Mutations in a minibinder against a DUF123 domain-containing protein

The surface that the binder covered on its target, a DUF123 domain-containing protein from the TACK group of archaea, was rich in basic and aromatic side chains. It included tyrosines on strands, arginines on a helix and in loops, and a loop bearing adjacent phenylalanine and tryptophan residues. All structures and all gains or losses in binding were computed, and none was checked by experiment.

Target sequence: MKNMDASAVSGLSAGGVYILMLFLSKEVELTIGKLGKQRFSRGYYMYTGSALGKGATSLKHRIARHLRKEKRLFWHIDYFLADENVSVEAVIVAQTSKRLECNVNSHIKNMSAAKVLVNGFGASDCAKNCGSHLLYFPEIEDADCLVRGLVEYLNSVGNVCVVVVD

Starting binder, 71 residues: QSYEEVPQSVKEIGREFLAREKAKGDPPTERSLDEFFEAKAATNPDGARAAEAFMEFLDDFVDAFDEEQRQ

Computed backbone of the complex, before any changes:
């Protein structure tokens, strides 16, 4: 079980869009629910989601669940996060009442040389038909510049918070 | 406190969500879960409690649902 400092997300009082900054330490093959067996290259990934509810469906509870290692495989992202070679490096949040996860995902896809490795990942009911909410960045060796660019964009979306996970 | 202490009416709402999502054939999305429970919170006095219980005891809800499906 990974333990993230619970205080890191405790200030999240509203809903919003969030991005998990992920690192996969080696190439793996994973079964992703009904999408079947998929191959994932070593490197950096970003997963975009949203939570606009209150209480248990709130942003802070959603993020806390994603950071917990022992859980049922429910969403596509659960299958990816369950692999021991995947680590959550940071969580970037934009608090907003608007359902903008597809817009945000599309922006991230256009920010850099992002690749989609698994079509349909986390996007089965996306109104904008985004293709995938899990993006791979094959040319990134250091995520700082990408994160700073993302934060600059997200300031136009809502109140931004960055939580570095160690 | 514990899944066993969750009222049956609340457990039934969680079961309803899982059954609805299974009938669709795709895994639930974050959006489909949020929309279901937001609607329940607006129309059912147990709705907000159901959302809380479901997310807190997700593994138990899924286990109970899967066991039900095997019978």
């Amino acid at each position: 079980m990974k333990n993230m400092d619970a205080s890191a997300v405790s200030g999240l009082s509203a809903g919003g869009v969030y991005i998990l900054m992920l690192f996969l330490s080696k190439e793996v093959e994973l079964t992703i629910g009904k999408l079947g067996k998929q191959r994932f290259s070593r490197g950096y990934y970003m997963y975009t989601g949203s939570a606009l509810g209150k209480g248990a469906t709130s942003l802070k509870h959603r993020i806390a669940r994603h950071l917990r290692k022992e859980k049922r495989l429910f969403w596509h992202i659960d299958y990816f996060l369950a692999d021991e070679n995947v680590s959550v490096e940071a969580v970037i949040v934009a608090q907003t009442s608007k359902r903008l996860e597809c817009n945000v995902n599309s922006h991230i896809k256009n920010m850099s040389a992002a690749k989609v490795l698994v079509n349909g990942f986390g996007a089965s009911d996306c109104a904008k038909n985004c293709g995938s909410h899990l993006l791979y960045f094959p040319e990134i060796e250091d995520a700082d510049c990408l994160v700073r660019g993302l934060v600059e964009y997200l300031n136009s979306v809502g109140n931004v918070c960055v939580v570095v996970v160690d | 406190q514990s899944y066993e202490e969750v009222p049956q009416s609340v457990k039934e709402i969680g079961r309803e969500f899982l059954a609805r999502e299974k009938a669709k054939g795709d895994p639930p999305t974050e959006r489909s879960l949020d929309e279901f429970f937001e609607a329940k919170a607006a129309t059912n006095p147990d709705g907000a409690r159901a959302a809380e219980a479901f997310m807190e005891f997700l593994d138990d809800f899924v286990d109970a649902f899967d066991e039900e499906q095997r019978q």

The binder met this surface with three helices and the loop between the first two. Every mutation was in the binder, and each design was built on and compared with the baseline, meaning the best design up to that point.

Design 1. E30R scored below the baseline. Glu30, in binder helix 2, had hydrogen-bonded to target Tyr18 and Tyr47, formed a salt bridge with Arg62 and lain against Trp75. The mutant could not be placed on the target with confidence. Arginine probably brought a repelling positive charge next to target Arg62, and the starting sequence was kept.

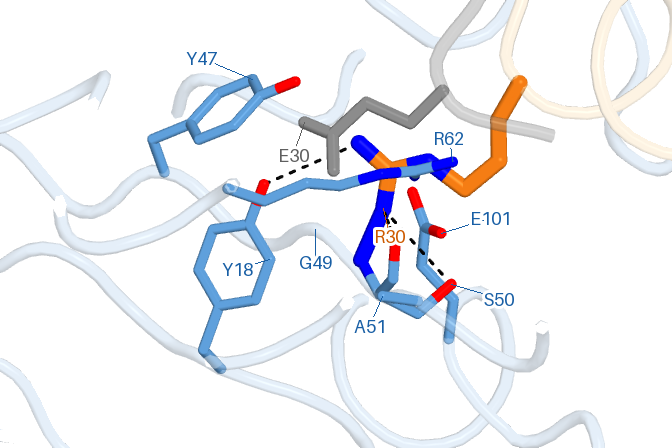
E30R is shown with the old side chain in gray, the new one in orange and target residues, including Tyr18, Tyr47 and Arg62, in blue. Dashes in these pictures mark polar contacts in a single prediction; only those that persist from model to model count as bonds in the text.

Design 2. D34K/F54L was a poorer predicted binder and was discarded. Asp34 in binder helix 2 had paired with target Arg62, while Phe54 in helix 3 had rested on target Phe74. No reliable binding mode emerged. Either the charge reversal or the loss of an aromatic ring could have been responsible, since the two were made together.

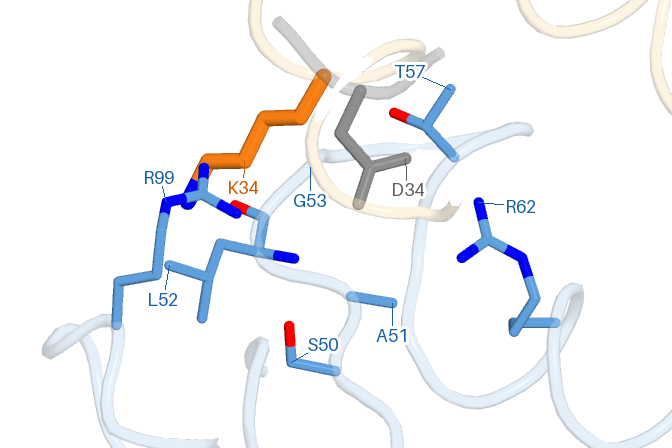
D34K is shown near target Thr57, Arg62 and Arg99, with the variant laid onto the earlier design's pose.

Design 3. E52M/L58E was far inferior by the score. Both positions lay in binder helix 3, where Glu52 had touched target Ala56 and Leu58 had packed against target Arg65 and Phe74. The modelled complex became uncertain. The pair removed one negative charge and put another in place of a hydrophobic contact, but this design alone could not apportion the loss.

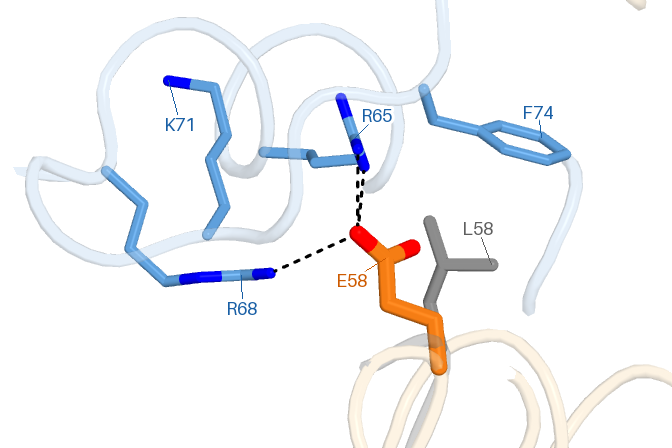
L58E is shown with target Arg65, Arg68, Lys71 and Phe74.

Design 4. L58E alone was predicted to weaken binding, and the baseline stood. Again the binder had no dependable placement. Although target Arg65 offered a positive charge nearby, the position appeared to need a nonpolar side chain against Phe74, where a carboxylate would be costly to bury. The larger drop in design 3 suggested that E52M had added a penalty in that combination.

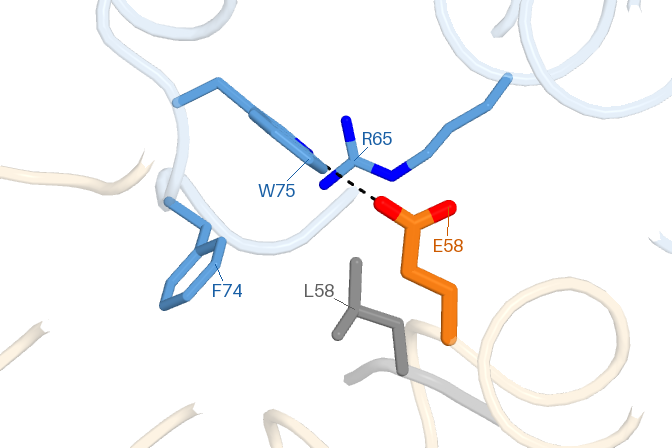
L58E is shown with target Arg65, Phe74 and Trp75.

Design 5. P27V left predicted binding essentially unchanged and was not retained. Pro27, in the binder loop, had only grazed target Lys34, Phe74, His76 and Ser124. Valine packed against target Trp75 and His76, while binder Val62 lost its contact with Phe74. The added nonpolar contact brought no net benefit.

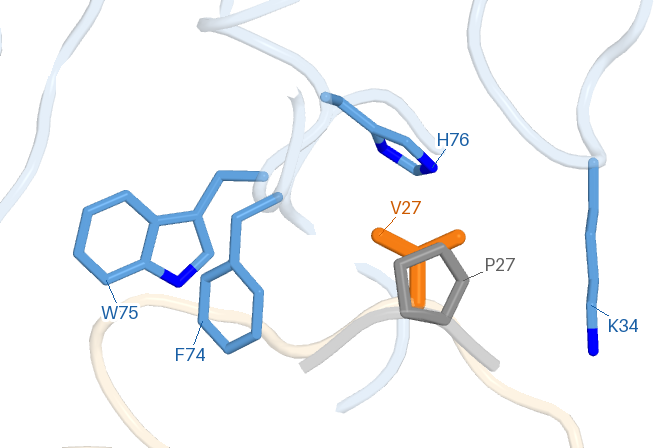
P27V is shown beside target Lys34, Phe74, Trp75 and His76.

Design 6. G25E scored about level with the baseline. Gly25, in the same binder loop, had scarcely reached target Lys34, and glutamate made no lasting contact with the target. An opposite charge in the vicinity was evidently not enough to produce a salt bridge, and glycine stayed.

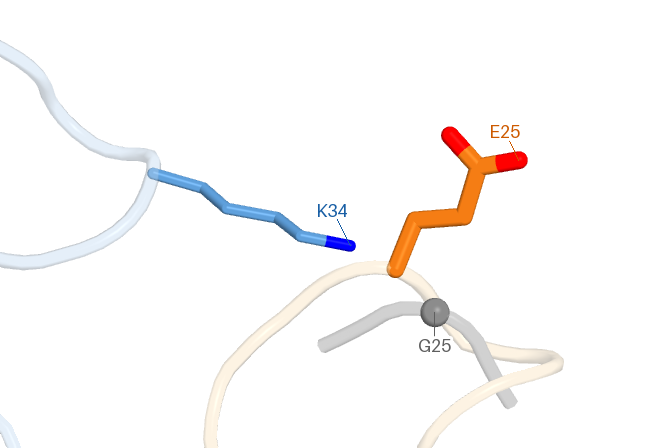
G25E is shown with target Lys34.

Design 7. T29S was neither superior nor inferior by the score and was set aside. In the binder loop, serine preserved threonine's backbone hydrogen bond to target Trp75 and its hydrogen bond to Asp125, but no longer packed on Asp125. Binder Lys24 gained a salt bridge to that aspartate, Glu21 brought a like charge close to it, and Asp26 bonded to the backbone of target Lys34. The threonine methyl group seemed dispensable.

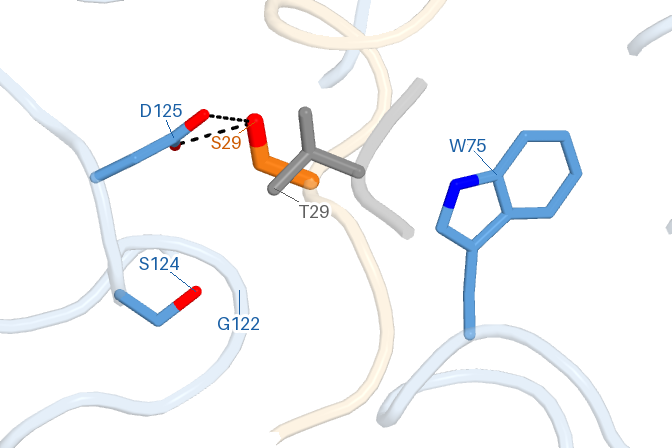
T29S is shown with target Trp75, Ser124 and Asp125.

Design 8. E30M made no appreciable difference to predicted binding and was not adopted. Methionine gave up glutamate's hydrogen bonds and salt bridge but packed among target Tyr47, Arg62, Trp75 and Glu101. Binder Asp59 gained a salt bridge with target Arg65, and Thr29 lost its backbone bond to Trp75. A long, flexible, neutral side chain apparently filled this aromatic pocket well enough to offset the missing polar contacts.

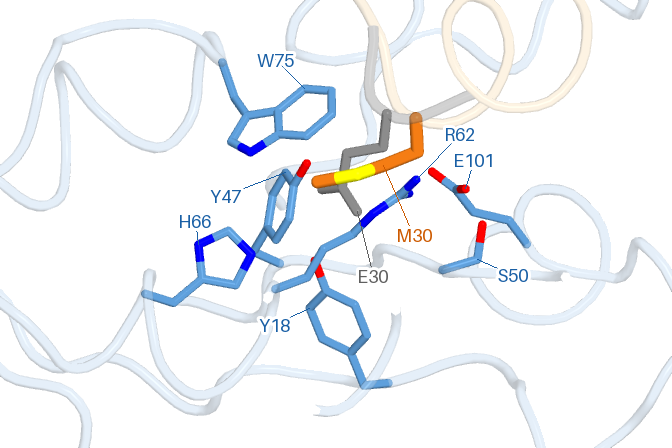
E30M is shown among target Tyr18, Tyr47, Arg62, Trp75 and Glu101.

Design 9. E35D scored much the same as the baseline, which was kept. Glu35 in binder helix 2 had made only marginal contact with target Arg99, whereas aspartate formed a salt bridge with it. That arginine already had a partner in binder Glu38, which may explain why another bridge added little.

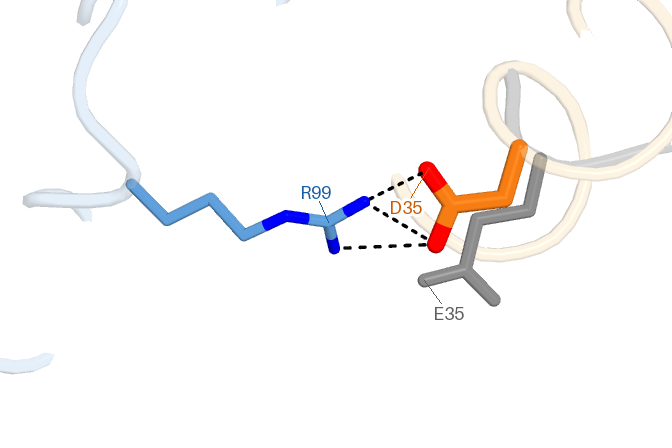
E35D is shown with target Arg99.

Design 10. F37G was about as good a predicted binder as the baseline and did not replace it. Phe37 in binder helix 2 had just brushed target Thr57, and glycine made no stable contact. Binder Leu33, Asp34 and Val62 lost contacts with target Trp75, Arg62 and Phe74, respectively, while Thr29 gained one with target Ala123 and Glu52 gained others around Gly55 and Ala56. These shifts may have balanced out, and the ring itself seemed to contribute little at the interface.

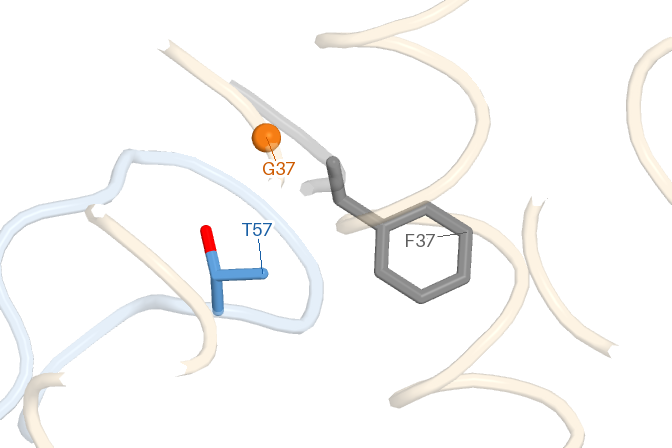
F37G is shown near target Thr57.

Design 11. With S32Y, predicted binding was again about unchanged, so serine stayed. Tyrosine, like serine at this position in binder helix 2, barely reached target Asp125. Elsewhere, the gains included a salt bridge from binder Asp34 to target Arg99, while Glu30 lost its contacts with Tyr47 and Thr29 its backbone bond to Trp75. The larger side chain found no surface to fill.

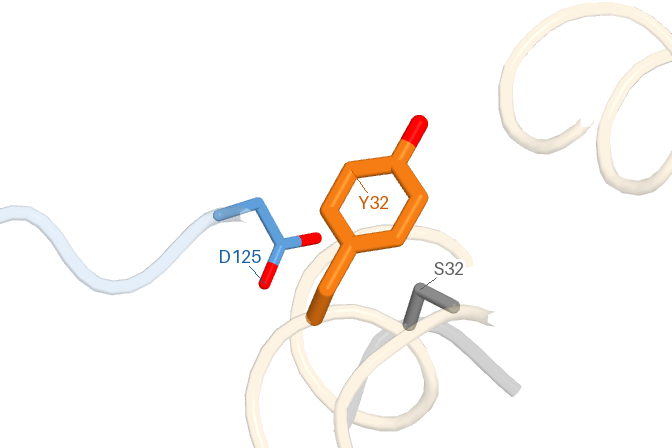
S32Y is shown with target Asp125.

Design 12. E30K scored far below the baseline. Lysine replaced the binder carboxylate that had linked target Tyr18, Tyr47 and Arg62, and no trustworthy complex was obtained. Because neutral methionine had been tolerated and arginine had not, the likely cause was positive charge beside target Arg62, more than loss of the salt bridge itself.

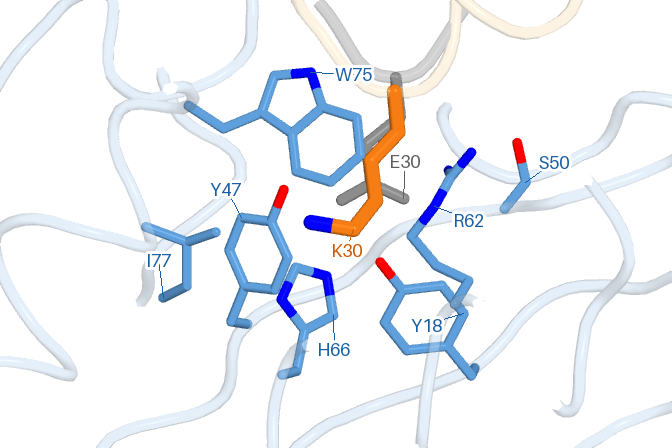
E30K is shown among target Tyr18, Tyr47, Arg62 and Trp75, with the variant laid onto the earlier design's pose.

Design 13. P27Q was predicted to strengthen binding greatly and became the new baseline. Where proline had made only glancing contacts from the binder loop, glutamine packed against target Gly33, His76 and Tyr79 and hydrogen-bonded to the backbone of Lys34. Binder Asp26 also gained a hydrogen bond to target His76, and Glu30 a contact with Gly49. Since valine had also removed the proline without benefit, the gain probably came from a polar side chain able to anchor the loop.

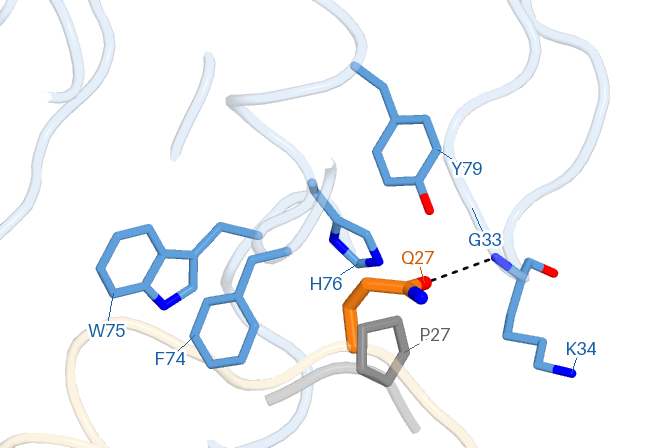
P27Q is shown with target Gly33, Lys34, His76 and Tyr79.

Design 14. F54W, made on the P27Q baseline, was inferior by the score and was dropped. Tryptophan in binder helix 3 rested on target Phe74 as phenylalanine had, and binder Met55 gained a contact with target Lys54. The contacts did not explain the decline, although the bulkier ring may have fitted less well.

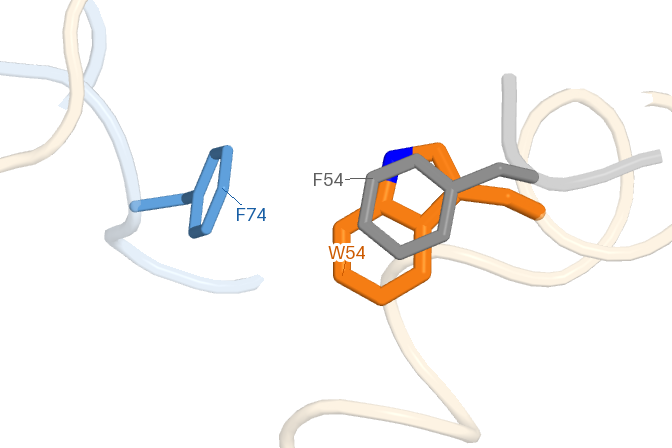
F54W is shown against target Phe74.

Design 15. E52K reduced predicted binding and was not carried forward. In the baseline, Glu52 of binder helix 3 had touched target Thr57, and lysine touched Ala56 instead. The decline came despite a new hydrogen bond from binder Gln27 to target Tyr79 and a salt bridge from Asp34 to target Arg99. Added positive charge may have suited this basic surface poorly, though no specific repulsion was seen.

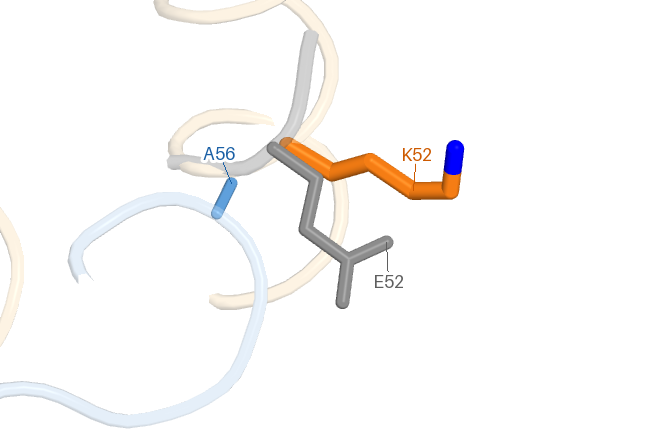
E52K is shown near target Ala56, with the old binder laid onto the new pose.

Design 16. E30V was a poorer predicted binder than the baseline, so glutamate remained. Valine packed against target Arg62 and Trp75, but the salt bridge and both tyrosine hydrogen bonds were gone, as was the backbone bond from binder Thr29 to Trp75. Unlike methionine, the short, branched side chain did not reach target Tyr47 or Glu101, suggesting that a neutral residue needed length to compensate here.

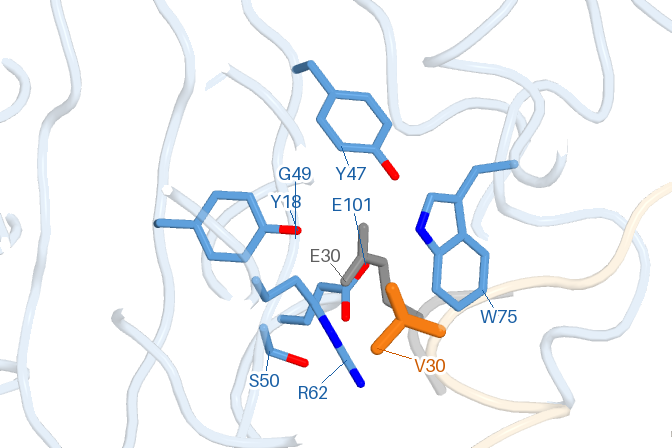
E30V is shown among target Tyr18, Tyr47, Arg62, Trp75 and Glu101.

Design 17. Q27D scored above the baseline and took its place. Aspartate in the binder loop kept the hydrogen bond to the target Lys34 backbone and the packing on Gly33 and His76. It left Tyr79, but packed on Lys34 and hydrogen-bonded to His76, taking over that role from binder Asp26. Among other shifts, binder Glu38 exchanged its salt bridge with target Arg99 for a bond to the Gly53 backbone. A short, acidic side chain plausibly held the loop more closely between the target's lysine and histidine.

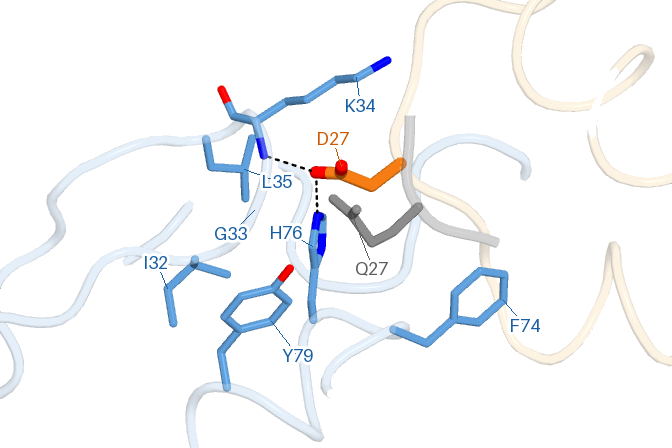
Q27D is shown with target Gly33, Lys34, His76 and Tyr79.

Design 18. E52Q/M55N, added to the Asp27 baseline, improved predicted binding and was retained. In binder helix 3, Glu52 and Met55 had both packed on target Ala56, with Glu52 also bonding to its backbone. Gln52 instead touched target Thr57, and Asn55 hydrogen-bonded to Ser58 and Arg62. Binder Glu30 gained a bond to the target Ser50 backbone, and Glu38 recovered its bridge to Arg99. The asparagine's hydrogen bonds offered a plausible explanation, but neither mutation was tested alone.

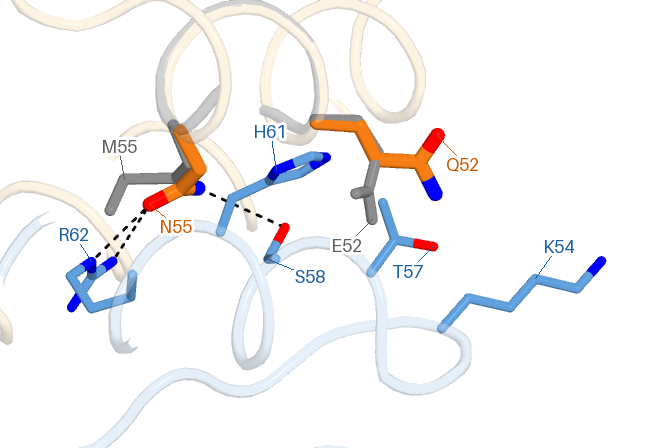
E52Q/M55N is shown with target Thr57, Ser58, His61 and Arg62, with the old binder laid onto the new pose.

The best design overall carried P27D/E52Q/M55N relative to the start. It was a far better predicted binder than the starting sequence, and its interface was modelled with confidence.

Final binder: QSYEEVPQSVKEIGREFLAREKAKGDDPTERSLDEFFEAKAATNPDGARAAQAFNEFLDDFVDAFDEEQRQ

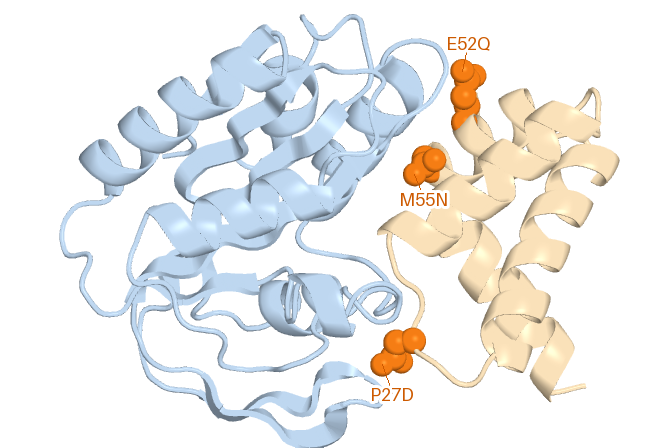
The final complex is shown with the target in pale blue, the binder in pale orange and the side chains that differ from the start as orange spheres.

The predictions favored a binder that combined a hydrophobic patch with well-placed acidic and polar groups. In the final model, binder Leu18, Pro28, Leu33, Leu58 and Val62 covered target Phe74 and Trp75. Binder Glu30 occupied the pocket of target Tyr18, Tyr47 and Arg62, where long, neutral methionine had also been tolerated. Binder Asp34, Glu38, Asp59 and Asp63 paired with the target's arginines. The clearest gains came from a hydrogen-bonding side chain at binder position 27, preferably aspartate, facing target Lys34 and His76. Neutral amides at positions 52 and 55 were favored as a pair along the target helix bearing Thr57, Ser58 and Arg62.

The predictions disfavored a positive charge or a short, branched side chain at binder position 30, lysine at 52, a carboxylate at 58, tryptophan at 54, and the D34K/F54L and E52M/L58E pairs. The mutations tried at the peripheral positions 25, 32, 35 and 37, and serine at 29, offered no predicted advantage.